Q: The target is a death-on-curing family toxin from an Actinomycetes type II toxin-antitoxin system, and the binder is a nanobody. How does the starting design sit?

Target: MSSAAVIYLDASLIVEITTLTLRQNEQDDAVVRDYGLLESAAHRPRSSSFGVEHYPGLFDKAAALMQSLARNHVFVDGNKRAAWNCTATFLEVNGAPLIEPVDQDRAEAFVLDVATGSLGDIEDIATALRTFHAAG

Starting nanobody: EVQLVESGGGVVQPGGSLRLSCAASGFNFSSSAMSWVRQAPGKGPEWVSSIMNTLGLKMYADSVKGRFTISRDNSKNTLYLQMNSLRPEDTALYYCAKDVIEGQPFDRSSQGTLVTVSS

Predicted starting complex, target first:
Amino acid sequence: MSSAAVIYLDASLIVEITTLTLRQNEQDDAVVRDYGLLESAAHRPRSSSFGVEHYPGLFDKAAALMQSLARNHVFVDGNKRAAWNCTATFLEVNGAPLIEPVDQDRAEAFVLDVATGSLGDIEDIATALRTFHAAG
Amino acid sequence: EVQLVESGGGVVQPGGSLRLSCAASGFNFSSSAMSWVRQAPGKGPEWVSSIMNTLGLKMYADSVKGRFTISRDNSKNTLYLQMNSLRPEDTALYYCAKDVIEGQPFDRSSQGTLVTVSS
């Protein structure tokens, strides 16, 4: 028996996801505003101190990714939509896909709350994400 | 019930190519993420590639990027893996899986298809 490690999104994949996201609305390719913030967002879910992961649970990792992308203005445009789609991809690739069809109004409100800091605690973001996975 | 039937494996020299197929039934293929997993002799399962429901995104393990291409044909309920520039370390039994099952034993209902790369 083996356990596979969590599959993380690297910077280039985050850019690809954002580009695909923008193209759904007939926009141009993603333009990275700050490459340092892009790399930071990509790394945050696996970050650790003294051998202890800061975000040990899958949904904690997803929340960290979501928060970084929604708040830090990594891209010139599409940050909230990128945050949603990158998080959805991260969860799907790790076996916890969000339930389809998604209530678009609810998802948009959630991402806006994360982006504005109204929902700022990783535990609260992770809890909300679980409701999108379990909602049916 | 979910059924997955792999084919297309064989013996090939290094640098060669193979195309694997996975015929799927018993679930809504077009709305599911699909993956390829391989298991080399004496080793545990290794994730190879996935095609996501989200955005149709294709993902690859670093060891196969640039050499393997995952694709699907929803009208035929079939998943594919085009393998180019094959290396001896690609030798493994290849399985397809519904969804991505990382960190968990996958529930295999098929034998997989054997790929052997040797000179």

A: The structures here are computed, and every binding outcome is judged from them, not measured. Numbering runs sequentially along each chain, with no antibody scheme.

The binder's CDR2 region lies against target helices. Its M52 meets target E92 and V93, while its N53 and T54 hydrogen-bond to E92. Binder L55 rests on target I17, L20, Q24 and N85, L57 on L13, E16 and I17, and M59 on L13 and V93. Elsewhere, binder A33 touches target E92, V100 touches V93, W47 and E102 meet I7, and K65 forms a salt bridge with D10.

Q: What does M52->R do in the binder's CDR2?

A: It is predicted to diminish binding sharply. Methionine lies against target E92 and V93, whereas the arginine variant has no reliable placement. Burying a charge beside valine may cost more than the nearby glutamate repays.

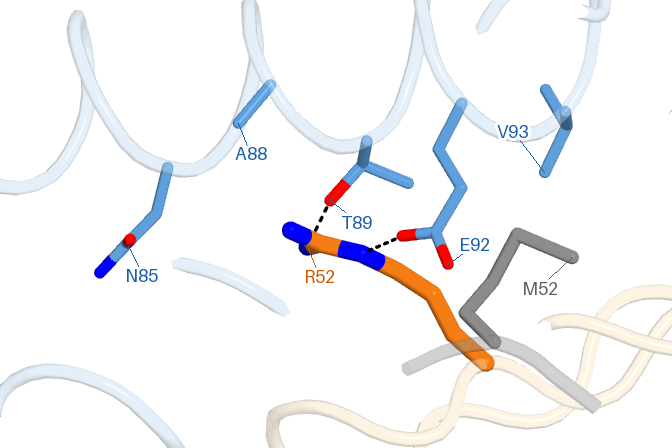
M52->R near target T89, E92 and V93, with the old side chain gray, the new one orange and target residues blue. Here and below, any dashes link polar atoms that lie close in one sampled model; a bond that most other predictions lack is treated as absent in the text.

Q: And M59->I, just past CDR2?

A: The predicted effect is neutral. Isoleucine touches target L13 and V93 as methionine does, so either hydrophobic shape seems acceptable. The starting design remains the incumbent, the best so far.

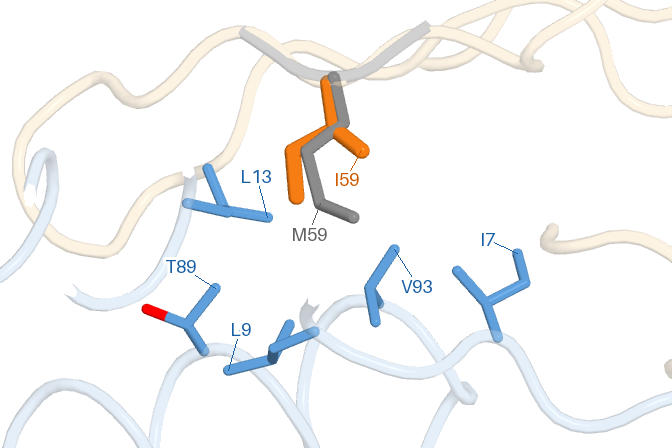
M59->I with target I7, L13 and V93.

Q: Suppose M52->R comes with G103->Y in CDR3?

A: Predicted affinity falls steeply. Binder G103 only grazes target S3 and A4, and the variant yields no trustworthy structure. The arginine, already harmful alone, could account for this.

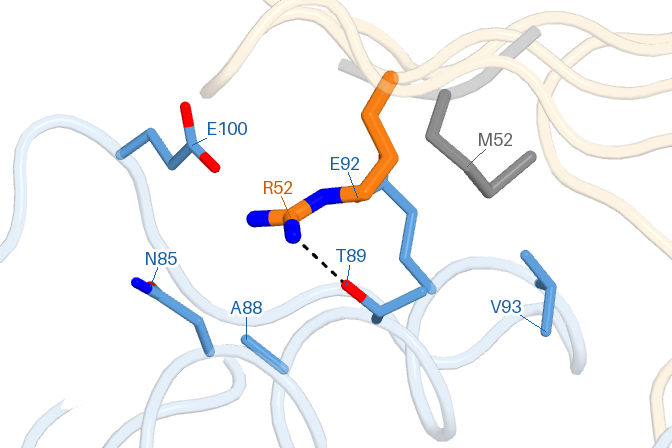
M52->R with target E92, V93 and E100.

Q: What about L57->Q in CDR2?

A: That change is predicted to destabilize the complex. Leucine covers target L13, E16 and I17, and with glutamine the docking becomes uncertain. A polar amide probably suits this largely greasy patch less well.

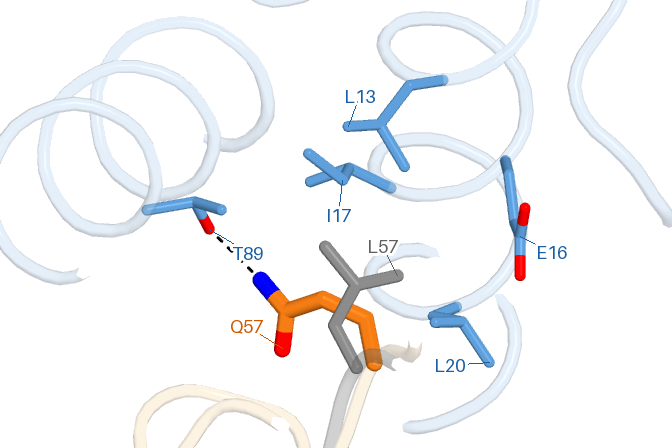
L57->Q beside target L13, E16 and I17.

Q: How does L55->Y fare in the same loop?

A: The predicted effect is strongly negative. Leucine nestles among target I17, L20, Q24 and N85, while tyrosine gives no dependable arrangement. Its ring may be too large for the space.

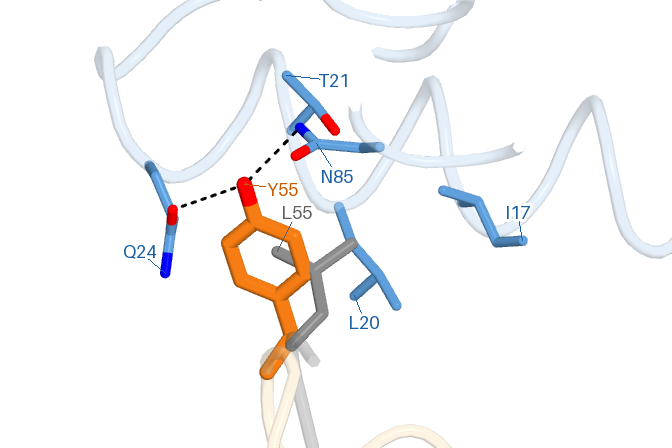
L55->Y among target I17, L20, Q24 and N85.

Q: And A33->Y, in CDR1?

A: It is predicted to boost binding, and this variant becomes the incumbent. Alanine reaches only target E92, but tyrosine also lies against V93 and hydrogen-bonds to its backbone. The nanobody shifts: its I101 meets target V93 in place of its M59 and V100, and its E102 leaves target I7. The added reach plausibly outweighs those losses.

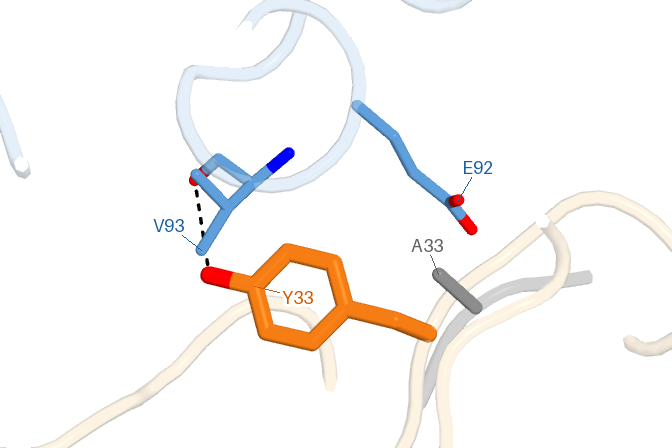
A33->Y with target E92 and V93.

Q: With Y33 in place, what comes of L55->I and K58->N in CDR2?

A: Together they are predicted to destabilize the complex severely. In the incumbent, L55 contacts target L20, Q24 and N85, and K58 just brushes target E16. The variant cannot be placed reliably. Isoleucine's branching may fit poorly, but either change could be responsible.

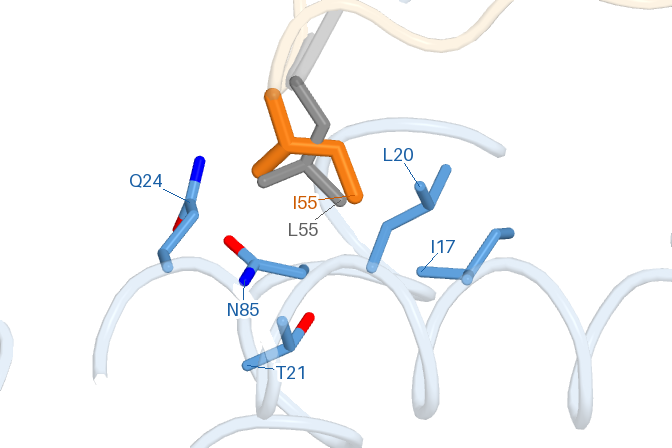
L55->I near target L20, Q24 and N85.

Q: What about S32->Y with Y33->M in CDR1?

A: Predicted affinity rises greatly, and both changes carry forward. Binder S32 has no stable partner, whereas Y32 lies on target loop residues P97 and I99. Binder M33 keeps contact with target V93 and makes a backbone hydrogen bond to E92, though tyrosine's bond to V93 is gone.

The binder's N28 and S31 now hydrogen-bond to the backbone of target E100, and S31 also touches I99. Meanwhile binder L57 leaves target L13, E16 and I17. An aromatic ring suits proline and isoleucine and may draw CDR1 onto the loop, but the two changes share the credit.

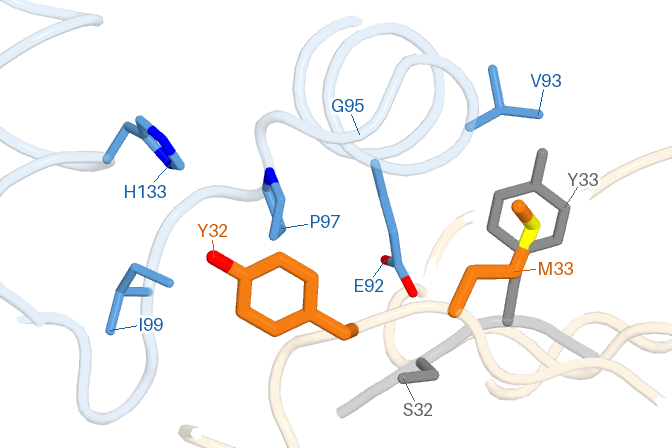
S32->Y and Y33->M with target E92, V93, P97 and I99.

Q: Does T54->V in CDR2 matter?

A: Predicted affinity is about level, so the incumbent keeps threonine. Valine retains the contact with target T89 and the backbone hydrogen bond to E92. It gives up the other bond to E92 and adds contact with A88, while binder L55 loses target N85. Extra nonpolar contact may offset the missing hydroxyl.

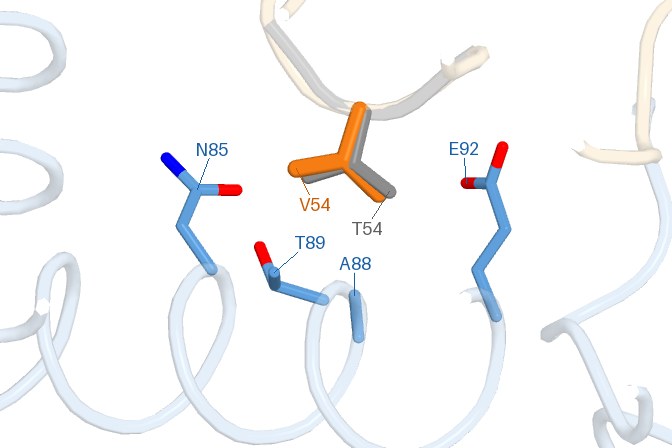
T54->V beside target A88, T89 and E92.

Q: And S30->A in CDR1 together with M52->L?

A: The pair is predicted to stabilize the complex, giving a new incumbent. Binder S30 skims target E100, and alanine has no lasting contact. Leucine meets target T89, E92 and V93, just as methionine does. The contacts do not explain the gain or reveal which change supplies it.

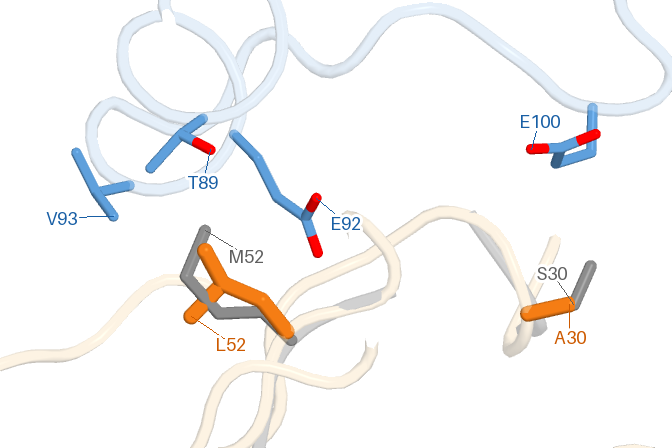
S30->A and M52->L with target T89, E92, V93 and E100.

Q: What happens with S31->R in CDR1?

A: The predicted effect is heavily negative. Arginine keeps the hydrogen bond to target E100's backbone but lies against E100 instead of I99. Binder N28 loses its bond to E100, Y32 comes off target P97 and I99, and binder L57 returns to target L13, E16 and I17. Despite a nearby opposite charge, the long side chain seems to pry CDR1 away.

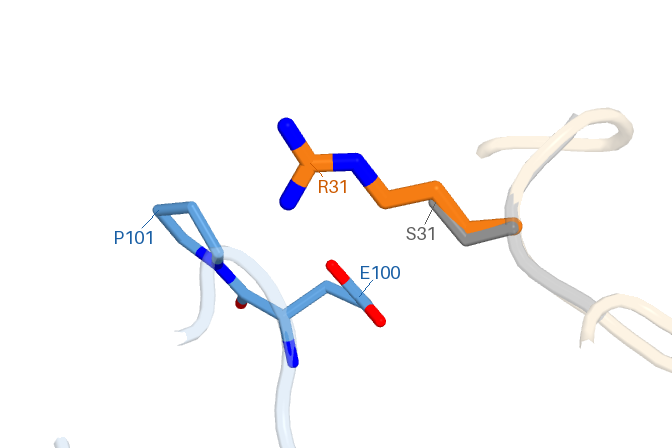
S31->R near target E100 and P101, with the old binder laid onto the new pose.

Q: How about Y32->L with L55->R?

A: This variant is predicted to diminish binding greatly. The incumbent's Y32 rests on target P97 and I99, and its L55 on I17, L20, Q24 and N85. With both replaced, no credible docking emerges. Losing the ring and putting a charge among hydrophobic residues could each contribute.

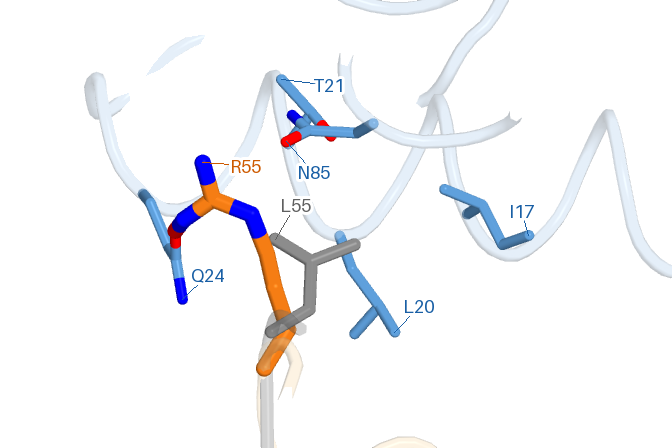
L55->R among target I17, L20, Q24 and N85.

Q: And Y32->S with M33->G?

A: Predicted affinity falls a long way. Serine cannot hold tyrosine's contacts with target P97 and I99. Glycine scarcely reaches target E92, where methionine has a backbone hydrogen bond and also covers V93. Binder N28 and S31 release the target loop, and L57 regains its helical patch. The small residues probably offer too little surface to seat CDR1.

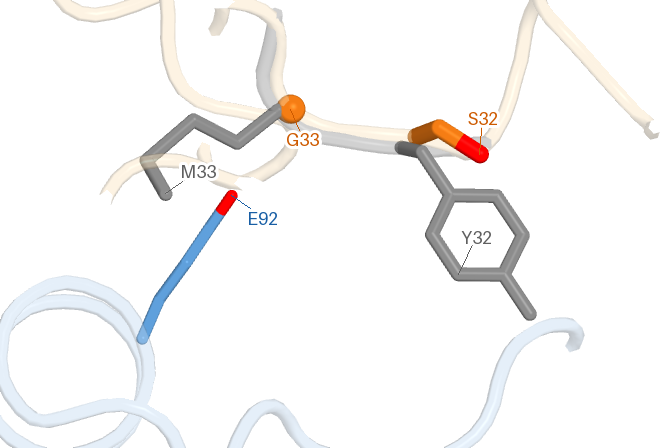
Y32->S and M33->G near target E92, with the old binder laid onto the new pose.

Q: What does S31->V do alongside Y32->L?

A: The combination is predicted to destabilize the complex greatly. The old pair engages target P97, I99 and E100, but neither replacement keeps a consistent contact. Binder N28 loses target E100, and M33 loses its bond to E92 and its contact with V93, although L57 returns to the helix. Hydrophobic character alone appears insufficient for this loop.

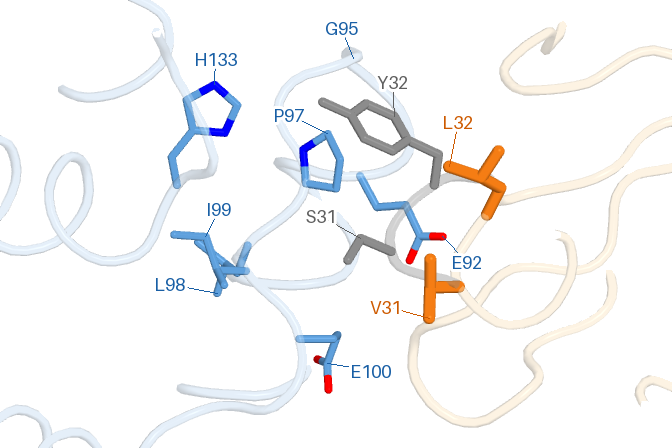
S31->V and Y32->L with target P97, I99 and E100.

Q: What of Y32->G with L55->I?

A: A large negative effect is predicted. Glycine gives up target P97 and I99 and only grazes E92, while isoleucine keeps target I17, L20 and N85 but misses Q24. Binder N28 and S31 detach from the loop as L57 picks up target L13 and I17. The missing ring is a likely cause, though neither change is isolated.

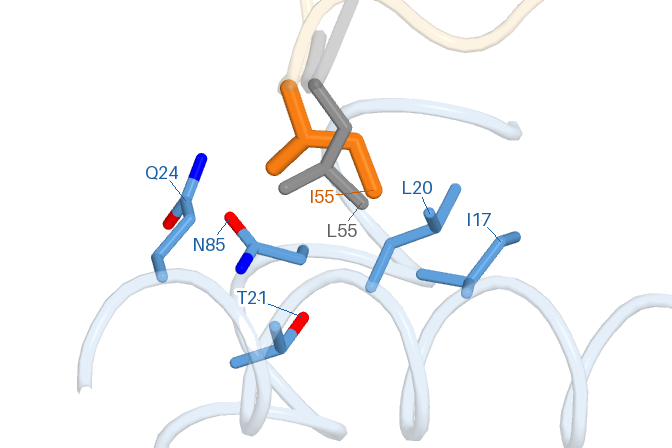
L55->I among target I17, L20, Q24 and N85.

Q: And S31->L by itself?

A: It is predicted to diminish binding severely. Leucine touches target E100 but lacks serine's hydrogen bond to that backbone and its contact with I99. Binder N28 loses target E100 and Y32 loses I99, while binder L57 and I101 gain target L13 and V93, respectively. As with arginine, the position seems too tight for a bulky residue.

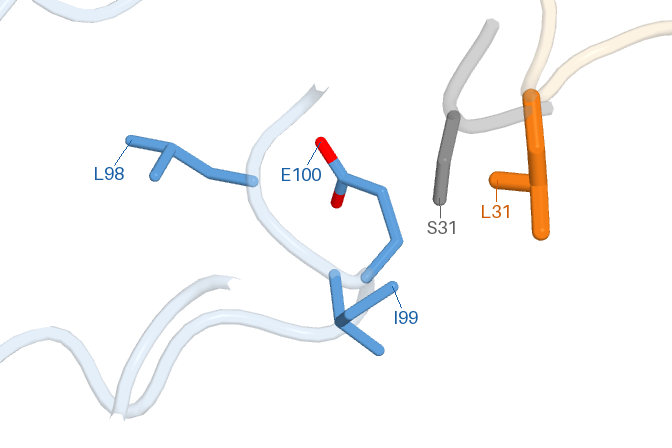
S31->L beside target L98, I99 and E100.

Q: Which design is best overall?

A: The incumbent carrying S30->A, S32->Y, A33->M and M52->L. Its predicted affinity is far above the starting design's, and its interface is modelled with confidence. CDR3 also takes part: binder D99 meets target G95, I101 and Q104 meet I7, P105 meets A4, and Q104 hydrogen-bonds to the backbone of A5.

Its sequence: EVQLVESGGGVVQPGGSLRLSCAASGFNFASYMMSWVRQAPGKGPEWVSSILNTLGLKMYADSVKGRFTISRDNSKNTLYLQMNSLRPEDTALYYCAKDVIEGQPFDRSSQGTLVTVSS

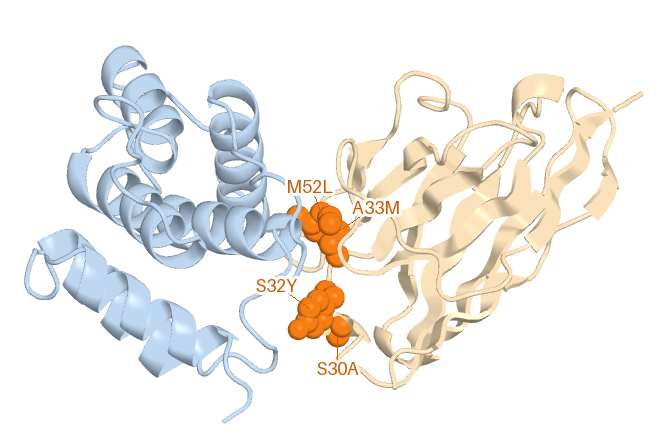
The whole final complex, with the target pale blue, the binder pale orange and side chains that differ from the start as orange spheres.

Q: So what does this target want from a binder?

A: The predictions favor gripping the target's helix around E92 together with its loop from P97 to E100. For the loop, they favor a binder with aromatic Y32 over P97 and I99, and with N28 and a small, polar S31 bonded to E100's backbone. For the helix, they favor hydrophobic M33 and L52 against target E92 and V93, with binder N53 and T54 hydrogen-bonding to E92. Binder L55 fills the space by target I17, L20, Q24 and N85. Valine at binder position 54 and isoleucine at 59 appear tolerated in the designs that test them.

The predictions argue against bulk at binder position 31, arginine at 52, tyrosine at 55 and, in the starting pose, glutamine at 57. Every paired change that removes Y32 or L55 also lowers predicted affinity, and restoring L57's helix contacts does not make up for loosening the hold on the target loop.